Tuning a nanobody against a bacterial DUF2958 protein

The target, a bacterial DUF2958 domain-containing protein: MKLLTKEIEKKLPPLSTNDNKKPEDIQIIIKFFHAYSNWTWYAIEGEREGDDFVFYGYVRGCENELGHFSLSELEEIRIKGIGIERDMYFGKHSLAEAMAKRL

The starting binder, a 126-residue nanobody: QVQLVESGGALVQPGGSLRLSCAASGFTSSIDAMRWYRQAPGKEREWVAAIYIRVVVTTYEDSVKGRFTISRDDARNTVYLQMNSLKPEDTAVYYCAATERGYRVLGLPEEGIDHWGQGTQVTVSS

This is the structural model for those sequences.
């Protein structure tokens, strides 16, 4: 599965767009997930960096936190041989919803 | 280089309150989050709370949620941990920690912390 398309890239605001916003006011643009684990990445912004793409967002896993992650890092992940997928049915959700575990 | 100095650790009774401070100095412009960890005797150091510099987001470990509040004062380059309803289980050395901008694709392992303070002792006992 292609994790980032040109159509979805257009929806991402550039890095720093959500500076000083509360999580209730921050829209999640993309959800990436691993089908057989609890690992989930919620991207809220991103931009091109050389031949790669850098996201900023909320990572849910063993430790839940905000941080940067790249398209190449996501593409390299294999957990029990299974790669990362993009949620093609992800609706409009705030960062607050993801942090409250309602997603 | 960044230096972090914790203060405010004390002996308090169960049910009491305490505020820890973490003053940051040096080249702090690359810091993306400030964090509190704690280590009880004979246990591994554990994450407690984080505050993010760019977005207005704070996060907490489940056992302190609702009792602890992390906050910051940009003018003083200082981060606080307000600890209410303290329990004997909260007894630990509390460490301030900082992360610089970096990739967190698998979350933040402890070895990914860029800067540590020296720690301040909190003891909750009658």
């Amino acid at each position: 599965m292609k994790l980032l398309t040109k159509e979805i890239e257009k929806k991402l605001p550039p890095l720093s767009t959500n500076d000083n916003k509360k999580p209730e006011d921050i829209q999640i643009i993309i959800k990436f997930f691993h089908a057989y684990s609890n690992w989930t990445w919620y991207a809220i912004e991103g931009e091109r960096e050389g031949d790669d793409f850098v996201f900023y967002g909320y990572v849910r896993g063993c430790e839940n936190e905000l941080g940067h992650f790249s398209l190449s890092e996501l593409e390299e992940i294999r957990i029990k041989g299974i790669g990362i997928e993009r949620d093609m049915y992800f609706g409009k959700h705030s960062l607050a919803e993801a942090m409250a575990k309602r997603l | 280089q960044v230096q972090l100095v914790e203060s405010g650790g004390a002996l308090v009774q169960p049910g009491g309150s305490l505020r820890l401070s973490c003053a940051a100095s040096g080249f702090t412009s690359s810091i993306d989050a400030m964090r509190w960890y704690r280590q009880a005797p004979g246990k591994e150091r554990e994450w407690v709370a984080a505050i993010y510099i760019r977005v207005v987001v704070t996060t907490y470990e489940d056992s302190v949620k609702g009792r602890f509040t992390i906050s910051r004062d940009d003018a003083r380059n200082t981060v606080y941990l307000q600890m209410n309803s303290l329990k004997p289980e909260d007894t630990a050395v509390y460490y301030c920690a900082a992360t610089e901008r970096g990739y967190r694709v698998l979350g933040l392992p402890e070895e990914g912390i860029d800067h540590w303070g020296q720690g301040t002792q909190v003891t909750v006992s009658s």

The site mixes acidic residues, including target D19, E45, E65 and E73, with nonpolar ones such as P23, I26, W39 and L66. The binder's CDR2 loop lies against target D19 to P23 and the strand carrying L66. CDR3 reaches target W39, H68 and E73, and R35 in CDR1 forms a salt bridge with target E65.

Every structure and every effect on binding here is a computational prediction, not a measurement. Numbering runs sequentially along each chain, with no antibody scheme. Each step changes the parent sequence, meaning the best binder so far.

1. In CDR2, Y52 rests on target E65 and L66 and hydrogen-bonds to the L66 backbone, while V56 lies along target N20, K21 and K22. Does Y52M/V56E affect binding? It seems to: predicted binding weakens sharply. No reliable bound arrangement emerges. Losing the aromatic ring or bringing an acid to an acidic site could be responsible.

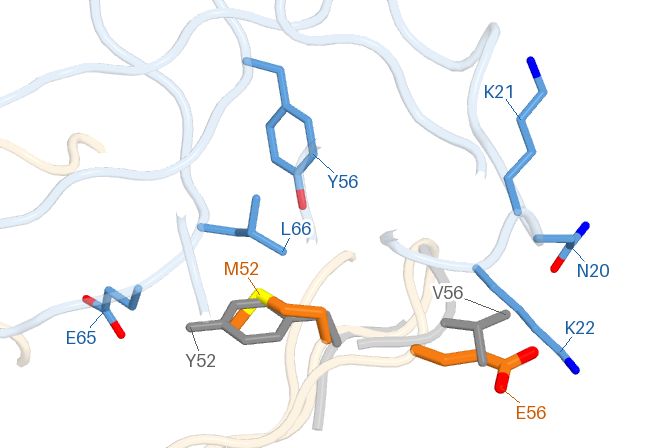
Y52M/V56E near target N20, K21, E65 and L66, with old side chains gray, new ones orange and target residues blue. The close-ups each come from a single predicted structure, whose polar contacts are dashed; only those that persist from model to model count as bonds in the text.

2. Binder V55 touches target I26, and Y52 sits on target E65 and L66. True or false: Y52L/V55H makes a weaker binder? True, it is predicted to be much weaker. The binder cannot be placed with confidence, so there are no contacts to show which change matters.

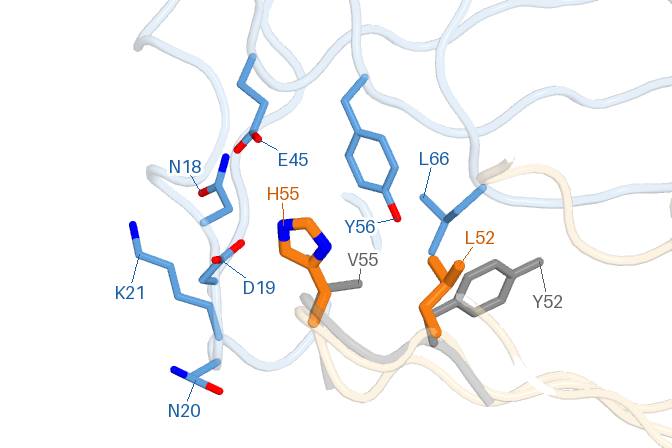
Y52L/V55H laid onto the parent's pose, near target N18, D19, Y56 and L66.

3. Binder V56 shares a backbone hydrogen bond with target K21, and V105 in CDR3 contacts target W41, F69 and E73. Would V56G/V105I strengthen the grip? No, the modelled grip weakens. G56 only grazes target N20, I105 moves to target W39, and Y52 loses its hydrogen bond. Glycine may leave CDR2 too flexible.

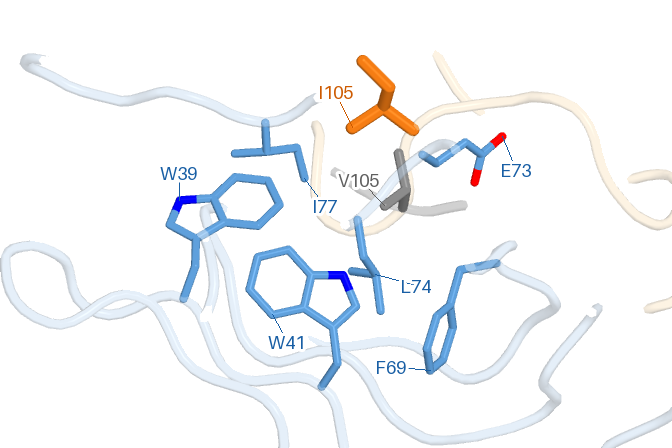
V105I among target W39, W41, F69 and E73.

4. Binder V55 leans on target I26, while T99 in CDR3 has no lasting contact. Is V55I/T99R better, worse or the same as the parent sequence? Better, by prediction, and it becomes the parent sequence. I55 nestles among target N18, P23, I26, Y56 and L66. R99 forms a salt bridge with target E65, as binder R104 gives up its own, and hydrogen-bonds to the target L66 backbone. Both the fuller pocket and the new polar anchor plausibly help.

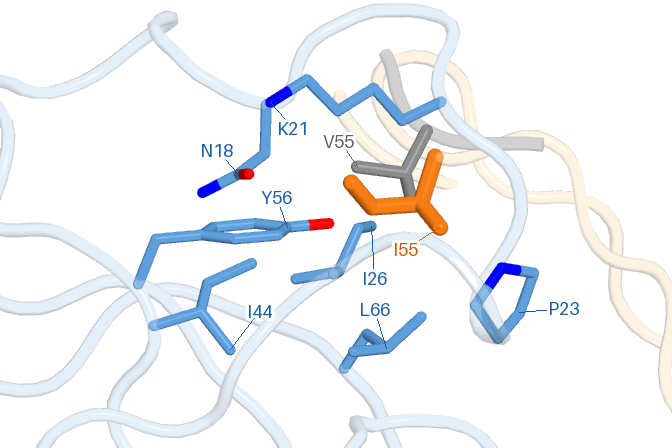
V55I with target N18, P23, I26, Y56 and L66.

5. The backbone of binder G107 hydrogen-bonds with target C62, E63 and E65, and Y52 covers target E65 and L66. Gain, loss or no change from Y52A/G107N? A large predicted loss. N107 makes hydrogen bonds to the backbone of target V59, C62 and E63, but A52 hardly reaches target L66. The missing ring probably outweighs whatever asparagine adds.

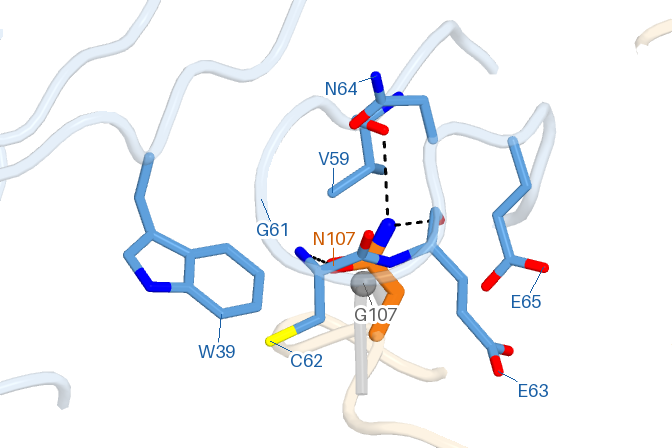
G107N beside target W39, V59, C62, E63 and E65.

6. Binder V57 touches target P23 and M99, and binder R99 holds target E65 and the L66 backbone. If only improvements are worth keeping, does V57I/R99K qualify? It doesn't; computed binding drops steeply. I57 keeps the same partners, and K99 keeps the salt bridge but not the backbone hydrogen bond. Arginine's branched tip may serve both partners in a way lysine cannot, though the bulkier I57 could also cost something.

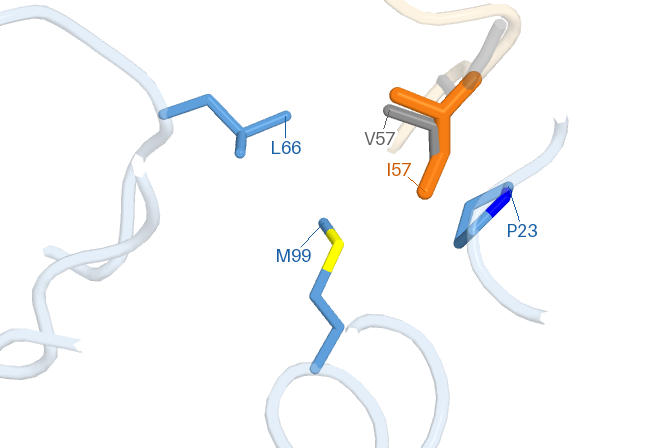
V57I against target P23, L66 and M99.

7. In CDR3, G102 brushes target H68, and L106 sits on target V59, E65 and G67. Does G102Y/L106F affect binding? It doesn't appear to in the prediction, so the parent sequence stays. Y102 finds no steady partner, F106 settles on target W39 and I79, and G107 loses its backbone bonds to target C62 and E63. The gains and losses may cancel.

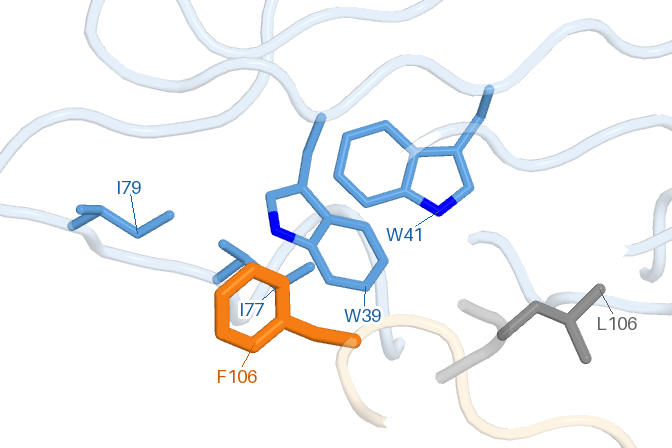
L106F near target W39, W41, I77 and I79, with the old binder laid onto the new pose.

8. Binder R101 lies against target H68, and Y52 against target E65 and L66. True or false: Y52R/R101G weakens binding? True, and the predicted drop is large. No dependable complex forms, leaving the cause unclear, but offering a positive charge near target E65 is apparently not enough.

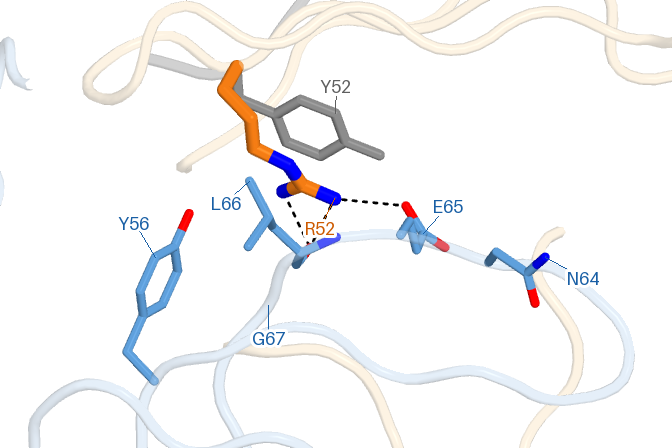
Y52R near target Y56, E65 and L66.

9. Binder V56 follows target N20 to K22, while Y52 meets target E65 and L66. Would Y52I/V56N tighten the hold? No, it is expected to loosen greatly. The binder's placement becomes uncertain. Isoleucine may be a poor substitute for a flat ring, and asparagine may pack less well than valine.

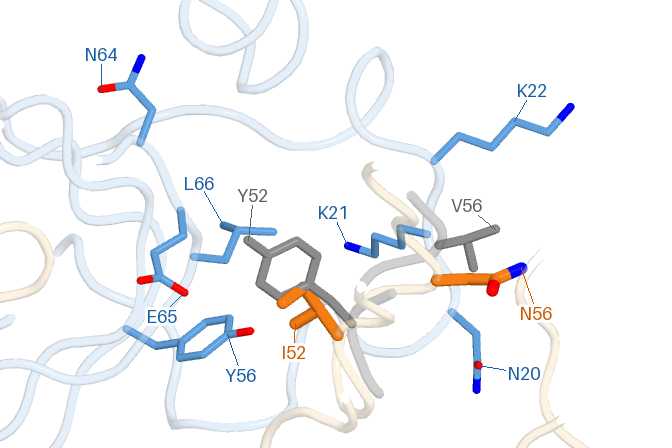
Y52I/V56N with target N20, K21, K22, E65 and L66.

10. Binder I55 fills the pocket around target I26, Y56 and L66, and L106 contacts target V59, E65 and G67. Is I55N/L106H better, worse or the same? Far worse, as modelled. N55 hydrogen-bonds to target Y56 and the N18 backbone, while H106 makes no stable contact. The new polar bonds probably fail to repay the lost nonpolar packing.

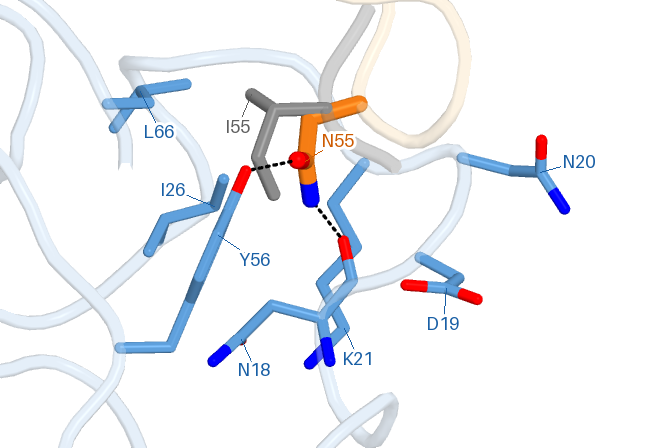
I55N among target N18, I26, Y56 and L66.

11. Binder V105 touches target E73, and L106 rests on target V59, E65 and G67. Gain, loss or no change from V105I/L106M? A predicted gain, and both changes join the parent sequence. I105 takes over the patch L106 held and pairs its backbone with target H68, while M106 reaches target W39, W41, E73 and I77. This rearrangement may seat CDR3 better. V105I also appears in the loss at step 3, so its companions seem to matter.

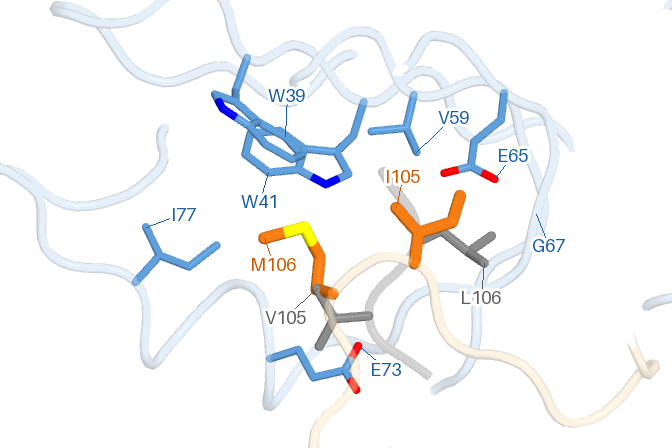
V105I/L106M near target W39, W41, V59, E65 and E73, with the old binder laid onto the new pose.

12. Binder I55 occupies the pocket by target I26, and I105 covers target V59, E65 and G67. On a budget that covers only stronger binders, does I55V/I105S qualify? It doesn't; predicted binding goes down. V55 retains only target N18 and I26, and S105 just skims target E73. Both smaller side chains likely leave useful surface uncovered.

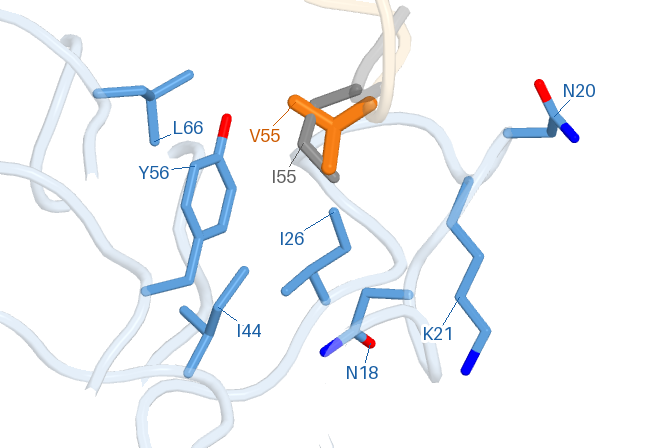
I55V with target N18, I26, Y56 and L66.

13. Binder V56 touches target N20 and bonds to the K21 backbone, while L108 has no regular partner. Does V56K/L108G affect binding? It seems to: computed binding weakens. The binder shifts, K56 keeps target N20 but loses the backbone bond, and G108 grazes target C62. Lysine may sit poorly beside target K21 and K22, or glycine may loosen CDR3.

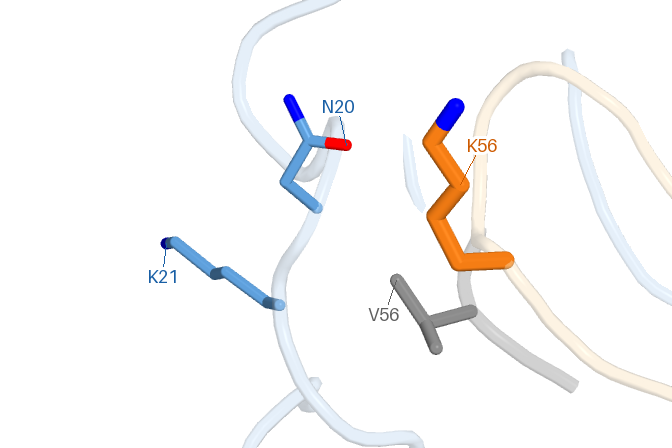
V56K beside target N20 and K21.

14. Binder Y52 contacts target L66 and bonds to its backbone, while Y103 lightly touches target E65 and H68. True or false: Y52W/Y103L makes a weaker binder? True, much weaker in the prediction. W52 keeps the hydrogen bond and L103 stays marginal, so the local contacts explain little. Elsewhere, R101 loses its backbone bond to target H68 and R104 its salt bridge with target E49, suggesting a disturbed CDR3.

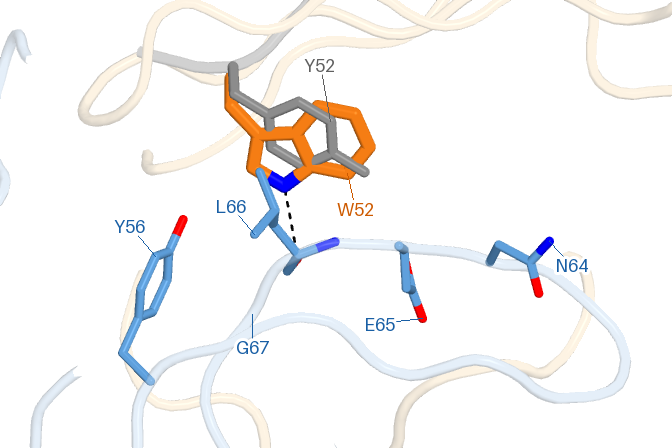
Y52W near target Y56, E65 and L66.

15. Binder G107 now only brushes target E73, and Y52 holds target L66. Would Y52H/G107N strengthen the grip? No, the modelled grip is far weaker. H52 still touches target L66 but hydrogen-bonds to E65 instead, and N107 scarcely meets target W39. Histidine may be too short to reproduce tyrosine's fit.

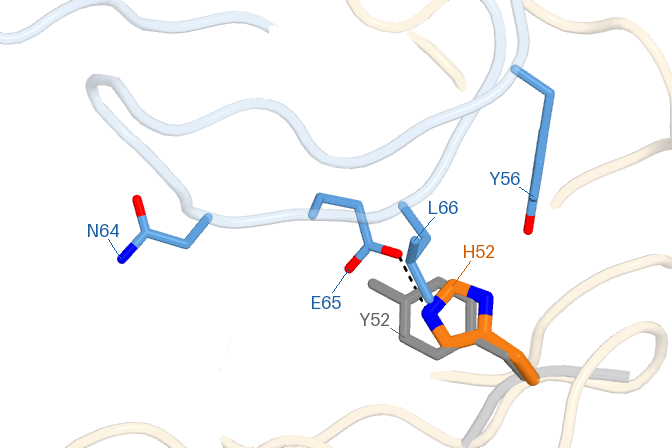
Y52H beside target Y56, N64, E65 and L66.

16. Binder I55 sits among target P23, I26 and Y56, and R99 links target E65 with the L66 backbone. Is I55F/R99S better, worse or the same? Predicted to be much worse. F55 stays in the pocket and reaches target I44, but S99 loses hold of the target and the binder shifts. The missing arginine is a likely cause, perhaps along with crowding from the larger ring.

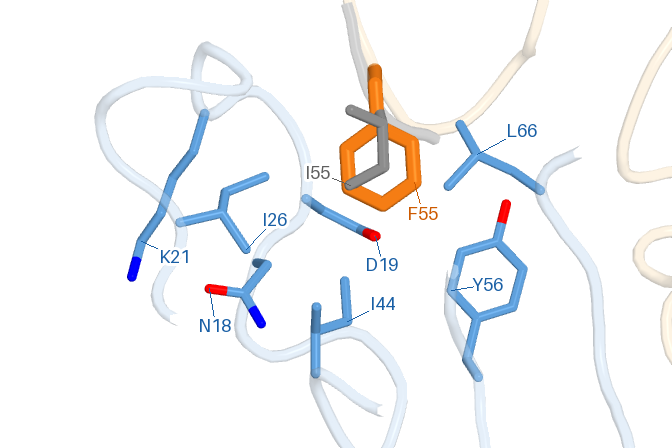
I55F among target N18, I26, I44, Y56 and L66.

17. A33 in CDR1 has no steady contact, and binder Y103 only skims target E65 and H68. Gain, loss or no change from A33S/Y103R? A computed gain, making this the parent sequence. Neither new side chain engages the target much. Instead, neighbouring R104 gains salt bridges with target D52 and E73 and a hydrogen bond to S70. The benefit may be indirect, through loop positioning or extra positive charge near an acidic surface.

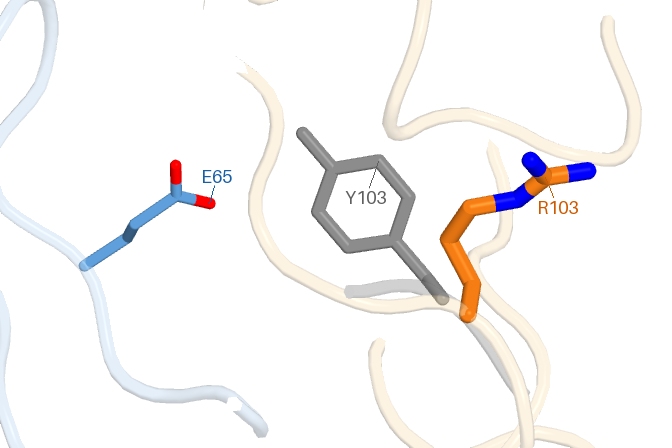
Y103R with target E65.

18. Binder I55 fills the pocket around target I26, and R99 pairs with target E65. If only better binding earns a place, does I55V/R99E qualify? It doesn't; expected binding falls sharply. V55 touches only target I26, and E99 finds no lasting partner. Repulsion from target E65 probably compounds the looser packing.

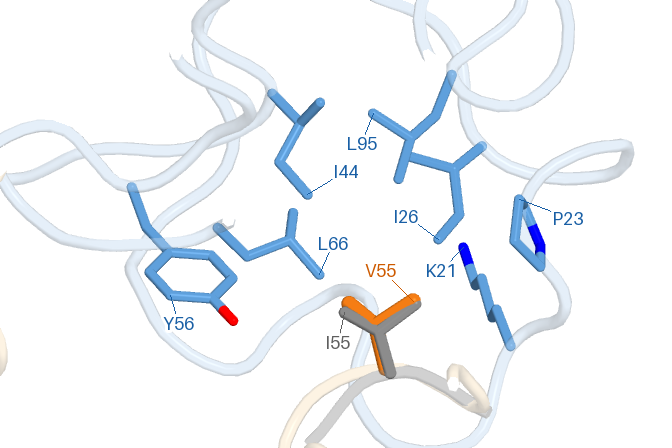
I55V near target P23, I26, Y56 and L66.

The best design comes from step 17. It carries A33S/V55I/T99R/Y103R/V105I/L106M and is predicted to bind far better than the start, with a confidently modelled interface.

Its sequence: QVQLVESGGALVQPGGSLRLSCAASGFTSSIDSMRWYRQAPGKEREWVAAIYIRIVVTTYEDSVKGRFTISRDDARNTVYLQMNSLKPEDTAVYYCAARERGRRIMGLPEEGIDHWGQGTQVTVSS

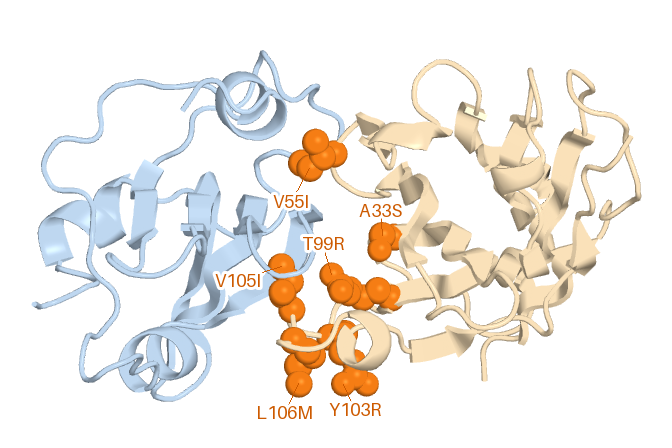
The final complex, with the target pale blue, the binder pale orange and side chains that differ from the start as orange spheres.

So what does this target want? In CDR2, the predictions favor tyrosine at 52 against target L66, isoleucine at 55 in the pocket lined by target P23, I26 and Y56, and valine at 56 along target N20 to K22. Binder V57 adds packing, while R35 and R54, never varied, pair with target E65 and E45 respectively.

In CDR3, they favor arginine at 99, which reaches both target E65 and the L66 backbone, and R104 facing target E49, D52 and E73. Isoleucine at 105 covers target V59, E65 and G67. It does well alongside methionine at 106, although M106 is not among the final design's main contacts.

The predictions argue against replacing binder Y52 or R99, even with similar residues, making 55 smaller or polar, and putting glycine or a polar or charged side chain at 56. Because the changes come in pairs, these are recurring patterns and not isolated effects. Together they point to snug nonpolar packing, preserved CDR2 backbone hydrogen bonds and arginines within reach of the target's acids.